Editing a minibinder against a Paenibacillaceae DUF4183 protein

The starting design is a 73-residue minibinder that lays its first strand alongside a strand of its target, a DUF4183 domain-containing protein from Paenibacillaceae. Every structure and outcome here is computed, not measured, so each verdict on binding is a prediction from a modelled interface.

Target sequence: MAGPIMYSTGIIDNRAPNPGTGRPVTNLVIRVENNETVAASAEGVPIILIEVFNETPSGGGFGNQSTYSLNQFSLGDVNQSASTFTLDNVFANLDNFGVRYTLTSTGSFIISIPTVTVTGKNENGTIIATYPLSAVT

Starting design: DISKMKSLREIYDYLSEKEGVWVESLEPDPEKQPPTYYVYFKYKGEKYLYIIDEGKVKLYKVDKDKNIIKQLN

Folding the sequences together gives this model.
Amino acid sequence: MAGPIMYSTGIIDNRAPNPGTGRPVTNLVIRVENNETVAASAEGVPIILIEVFNETPSGGGFGNQSTYSLNQFSLGDVNQSASTFTLDNVFANLDNFGVRYTLTSTGSFIISIPTVTVTGKNENGTIIATYPLSAVT
Amino acid sequence: DISKMKSLREIYDYLSEKEGVWVESLEPDPEKQPPTYYVYFKYKGEKYLYIIDEGKVKLYKVDKDKNIIKQLN
């Protein structure tokens, strides 16, 4: 089994800029692009696990991270052309949030790295942010 | 035992270790306090849903569009 390889946005601040106003981002769009056809083979099937989490204050001032959305996709199929998986409307109307994804494969190594894009939209559905993801070591 | 789990990640880890179980998605209903968790998974080619509400667990069989077909417990 190959993996895991992890990427994360870390915690993104989404607090309302003023008392009584709404938070800037209400929802996320998370898009996974598999730009090459990846057939299941002796090397196994690539798998992506996508977690969306937030951090709540705890006693003593330390945050407590909780995953509140979790989705899992298989990225390879002998009959599948290049494909896109989209989580179109992930809830994010919280004071903070983050996105983390984990790549694994049932084979010896991960053959293809997908492109993962995380964007935030406001209550009107306008895209107002794109969040970079960095490898987690 | 799933009724005692306190996070989606804990539930995911538990179900993923079960033979033949594929977890598709887990999401809370944010309108409830504490949140109700909706856990969609596949087992032996069929789709299922756990609804976990304040430690109470209901298991349903669902169709491809996530509509509840019947309650199993």

Binder Glu24 and Leu26 pair backbone to backbone with target Gln72 and Leu70. From the binder's first helix, Leu8, Arg9 and Tyr12 reach onto the target's strands. Each mutant is built on and compared with the working design, the best so far.

Q: Binder Ser25, in the first strand, only grazes target Leu70 and Asn71. What does Ser25→Val do?

A: It is expected to reduce affinity sharply, and no reliable pose emerges. Perhaps the branched side chain crowds the pairing, though such light contacts explain little.

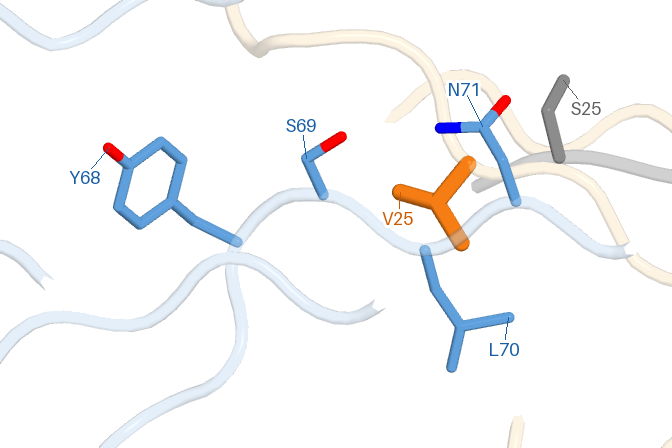
Ser25→Val laid onto the earlier pose near target Tyr68, Ser69, Leu70 and Asn71, with the old side chain gray, the new orange and target residues blue. Dashes in these pictures mark polar contacts in a single prediction; the discussion ignores those that don't recur across predictions.

Q: Binder Tyr12 rests on target Leu49, Leu70 and Gln72 and hydrogen-bonds to Gln72. What about Tyr12→Phe?

A: The edit is computed to be highly unfavorable, leaving the binder's placement uncertain. Only the hydroxyl is removed, so its hydrogen bond probably helps anchor the helix.

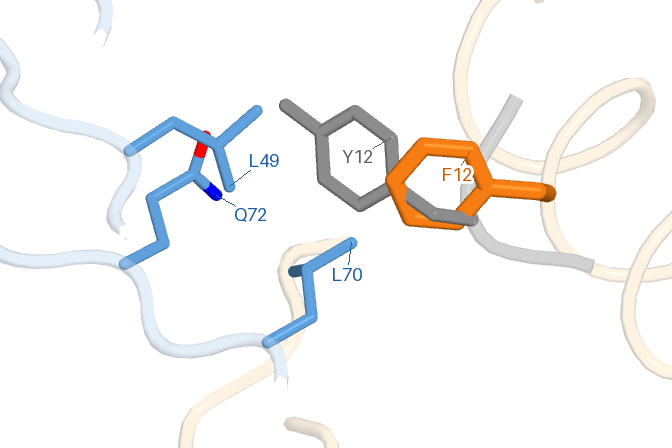
Tyr12→Phe laid onto the earlier pose, with target Leu49, Leu70 and Gln72.

Q: Binder Glu17, in the first helix, has no lasting target contact. Does Glu17→Gln matter?

A: The modelled interaction is essentially unchanged, and Glu17 stays. Glutamine finds no partner either, so this charge seems unimportant.

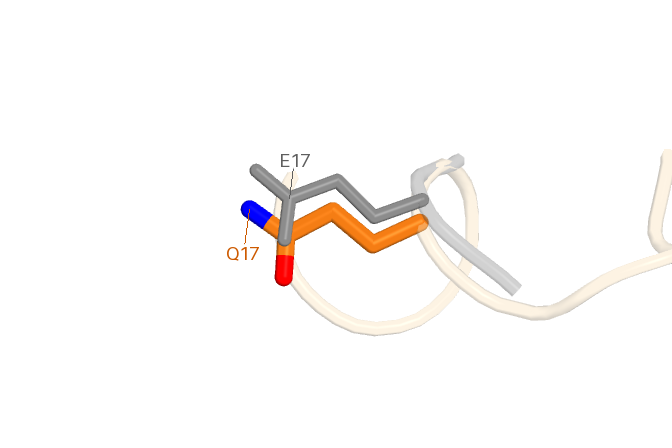
Glu17→Gln, with no target residue close enough to draw.

Q: Binder Arg9 forms a salt bridge with target Glu51, and the strand backbone at binder Val23 hydrogen-bonds to target Gln72. How does Arg9→Asn/Val23→Gln fare?

A: It is far inferior by the score and has no dependable pose. Asparagine suits helices poorly and glutamine favors strands less than valine, so either edit could be responsible.

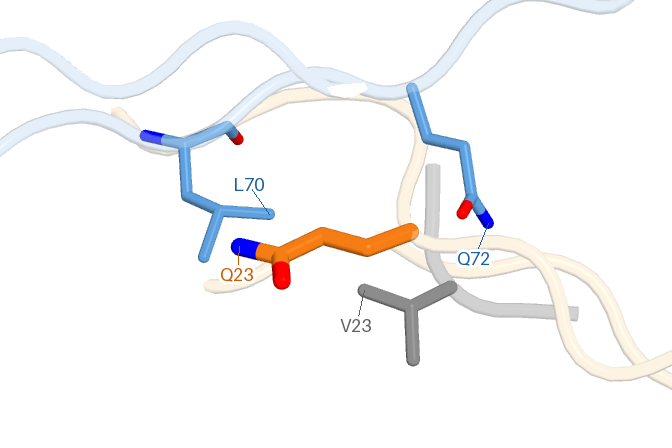
Val23→Gln laid onto the earlier pose, with target Leu70 and Gln72.

Q: Binder Leu26 both pairs with and leans against target Leu70. What follows from Leu26→Ala?

A: The modelled interaction gets stronger, and this becomes the working design. Alanine keeps both the backbone bond and the packing, and its smaller size may let the strands settle together more easily.

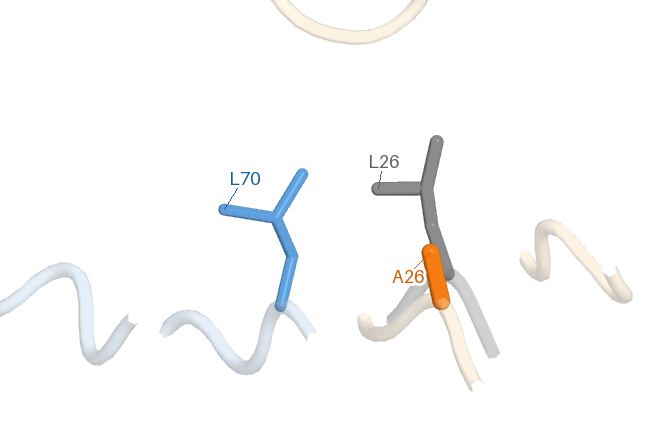
Leu26→Ala beside target Leu70.

Q: Binder Trp22, early in the strand, lies against target Ile47 and Gln72. What does Trp22→Phe bring?

A: It is expected to enhance affinity and is carried forward. Phenylalanine touches those residues plus target Phe73 and Ser74, suggesting that the smaller ring fits this patch better.

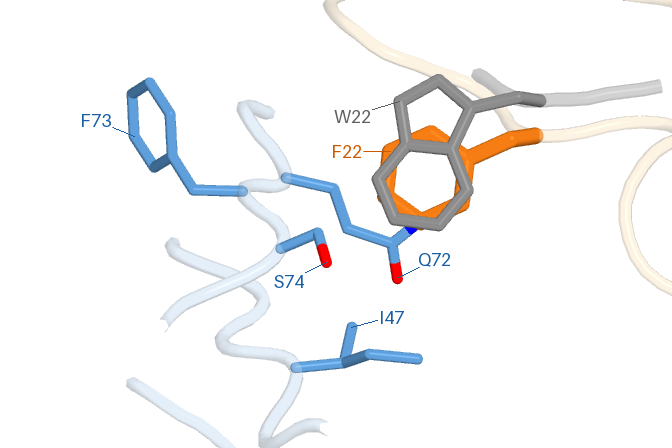
Trp22→Phe with target Ile47, Gln72, Phe73 and Ser74.

Q: Binder Val23 bonds to target Gln72 through its backbone. What happens with Val23→Ile?

A: It is expected to hurt badly. The backbone bond survives, so the contacts do not explain the loss; there may be little room for added bulk.

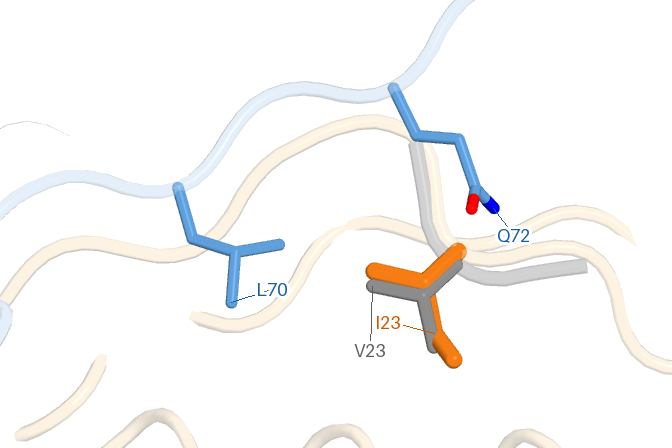
Val23→Ile with target Leu70 and Gln72.

Q: Binder Glu27, further along the strand, sits against target Ser69. How about Glu27→Asp?

A: The edit is computed to be neutral and is not kept. Aspartate trades the packing for a hydrogen bond to Ser69, apparently an even exchange.

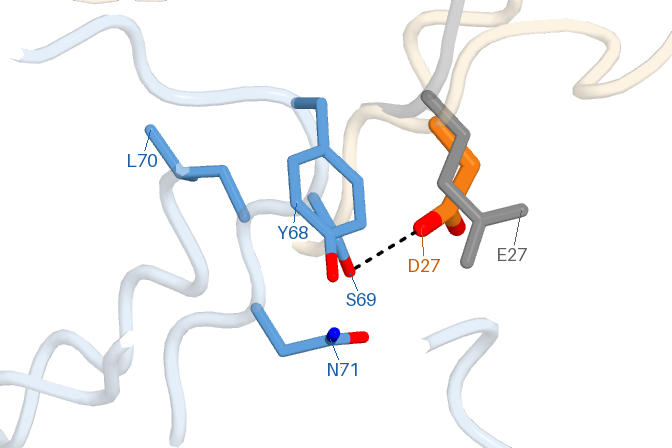
Glu27→Asp with target Tyr68, Ser69, Leu70 and Asn71.

Q: Binder Phe22 meets target Ile47 and Gln72 through Ser74, while binder Glu24 pairs with Gln72. What of Phe22→Tyr/Glu24→Arg?

A: The modelled interaction gets much weaker, with no convincing pose. The added hydroxyl may suit the partly nonpolar patch poorly, or the charge reversal may be at fault; this mutant cannot separate them.

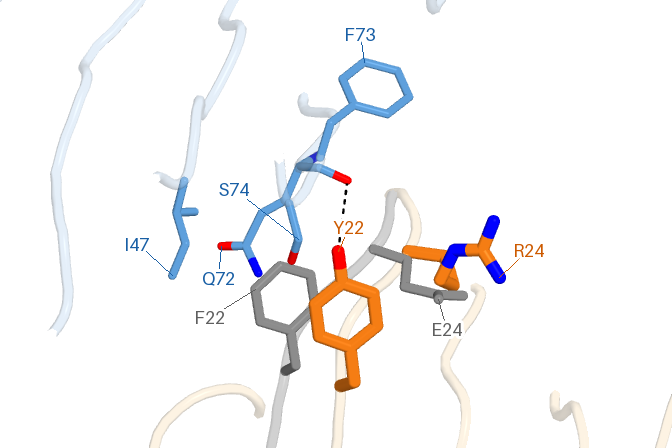
Phe22→Tyr/Glu24→Arg with target Ile47, Gln72, Phe73 and Ser74.

Q: Binder Arg9 still bridges to target Glu51. What does Arg9→Phe do?

A: It is expected to reduce affinity greatly, and the binder cannot be placed reliably. The charge is gone, but the trouble could instead be a rigid ring wedged between helix and target.

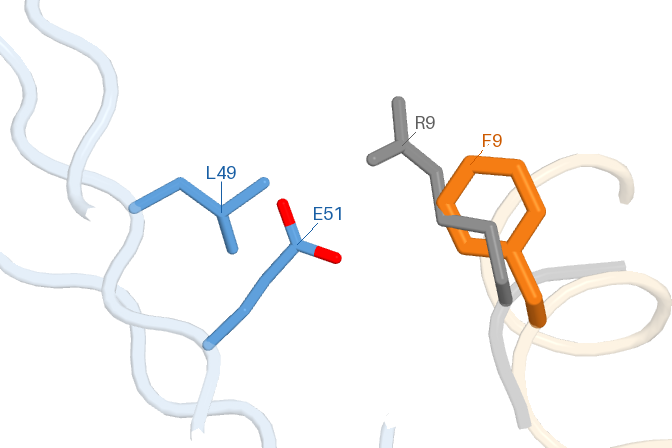
Arg9→Phe with target Leu49 and Glu51.

Q: Binder Pro28, late in the first strand, touches target Tyr68, while binder Leu59, in the fourth strand, has no stable target contact. How does Pro28→Val/Leu59→Lys compare?

A: It is far superior by the score, and both edits enter the working design. Val28 keeps the packing and adds a backbone bond to Tyr68, while binder Pro30 gains contact with target Tyr68, Phe91 and Leu94. Valine has the amide hydrogen that proline lacks, which plausibly extends the strand pairing. Lys59 does not engage the target, but neither edit is tested alone.

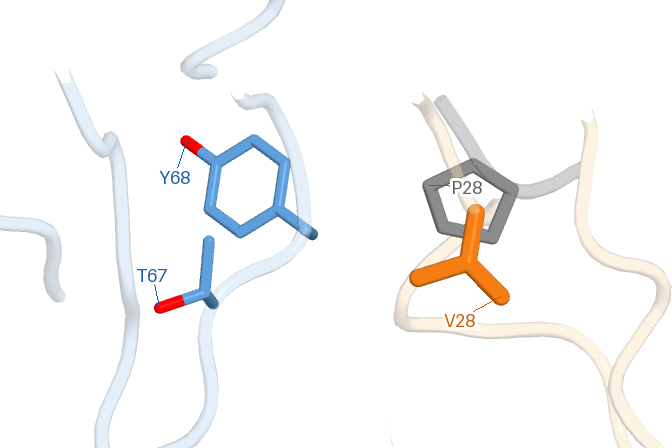
Pro28→Val with target Thr67 and Tyr68.

Q: Binder Glu24 and Ala26 pair with target Gln72 and Leu70. What comes of Glu24→Leu/Ala26→His?

A: The pair is computed to be strongly unfavorable. Both backbone bonds persist, leaving the cause unclear; histidine's bulk and the lost glutamate are both candidates.

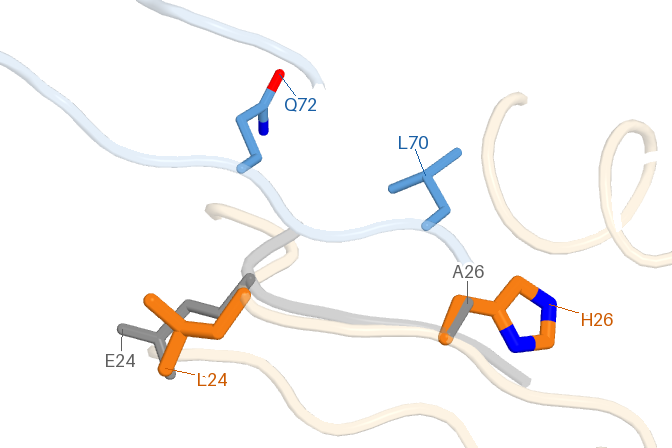
Glu24→Leu/Ala26→His with target Leu70 and Gln72.

Q: Binder Ala26 shares a backbone bond with target Leu70. What about Ala26→Arg alone?

A: The modelled interaction gets far weaker. That bond disappears, and arginine merely brushes target Tyr68. A long, charged side chain probably cannot fit where the strands meet.

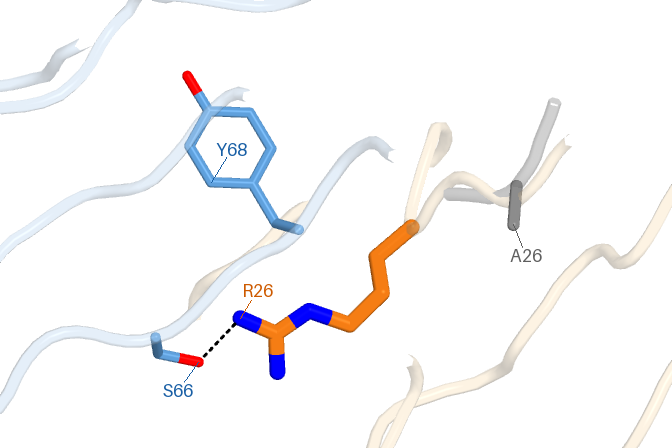
Ala26→Arg, with the old binder laid onto the new pose near target Ser66 and Tyr68.

Q: Binder Val28 pairs with and rests against target Tyr68. What does Val28→Tyr change?

A: It is about level by the score, so valine stays. Tyrosine keeps both contacts and hydrogen-bonds to target Ser66; binder Phe22 regains target Phe73, and binder Glu31 forms a salt bridge with target Arg23. The backbone bond seems to matter more than these extras.

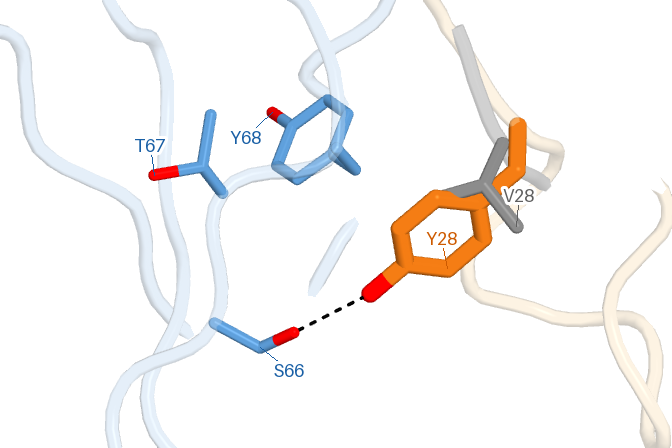
Val28→Tyr with target Ser66, Thr67 and Tyr68.

Q: Binder Glu27 now only skims target Tyr68. How does Glu27→Gln fare?

A: It is expected neither to help nor to hurt, and is set aside. Glutamine lightly touches target Tyr68 and Leu70, and binder Phe22 picks up target Phe73. The side chain at binder position 27 appears to contribute little.

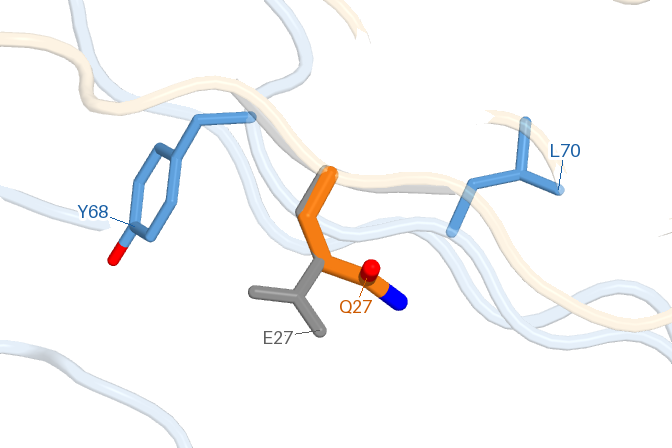
Glu27→Gln with target Tyr68 and Leu70.

Q: Binder Arg9 retains its salt bridge to target Glu51. What happens with Arg9→Leu?

A: Predicted affinity is about the same, and arginine stays. Leucine settles against target Thr67, and binder Ala26 against target Leu70. The salt bridge thus looks replaceable, perhaps because new packing compensates.

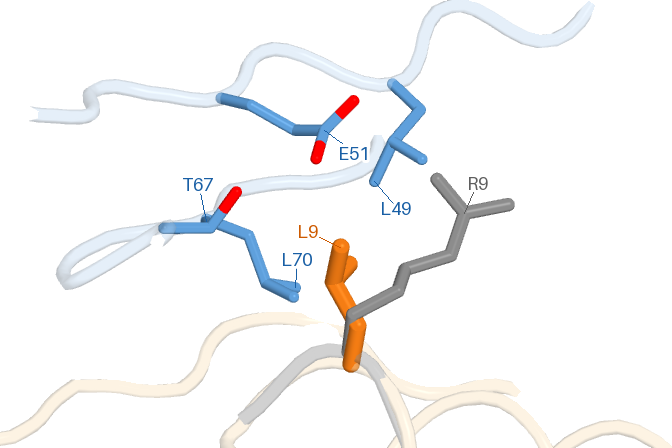
Arg9→Leu with target Leu49, Glu51, Thr67 and Leu70.

The best design overall carries Trp22→Phe/Leu26→Ala/Pro28→Val/Leu59→Lys. It is far superior to the start by the score, and its interface is predicted with confidence.

Final design: DISKMKSLREIYDYLSEKEGVFVESAEVDPEKQPPTYYVYFKYKGEKYLYIIDEGKVKKYKVDKDKNIIKQLN

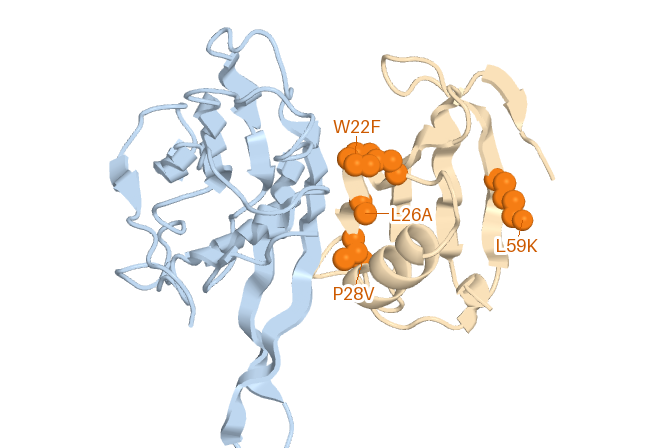
The final complex, with the target pale blue, the binder pale orange and side chains that differ from the start as orange spheres.

The predictions favor a binder strand whose positions 24, 26 and 28 pair with target Gln72, Leu70 and Tyr68. Along that strand they favor phenylalanine at 22, valine at 23, serine at 25, a small alanine at 26, and a residue with a free backbone amide, such as valine or tyrosine, at 28. Binder Tyr12 supplies a hydroxyl for target Gln72, and binder Pro30 covers target Tyr68, Phe91 and Leu94. Binder position 9 accepts arginine or leucine, while 17 and 27 tolerate conservative polar swaps.

On the binder, the predictions disfavor phenylalanine at 9 or 12, isoleucine at 23, valine at 25 and arginine at 26. Keeping Glu24 is prudent, although its replacements are seen only alongside other edits.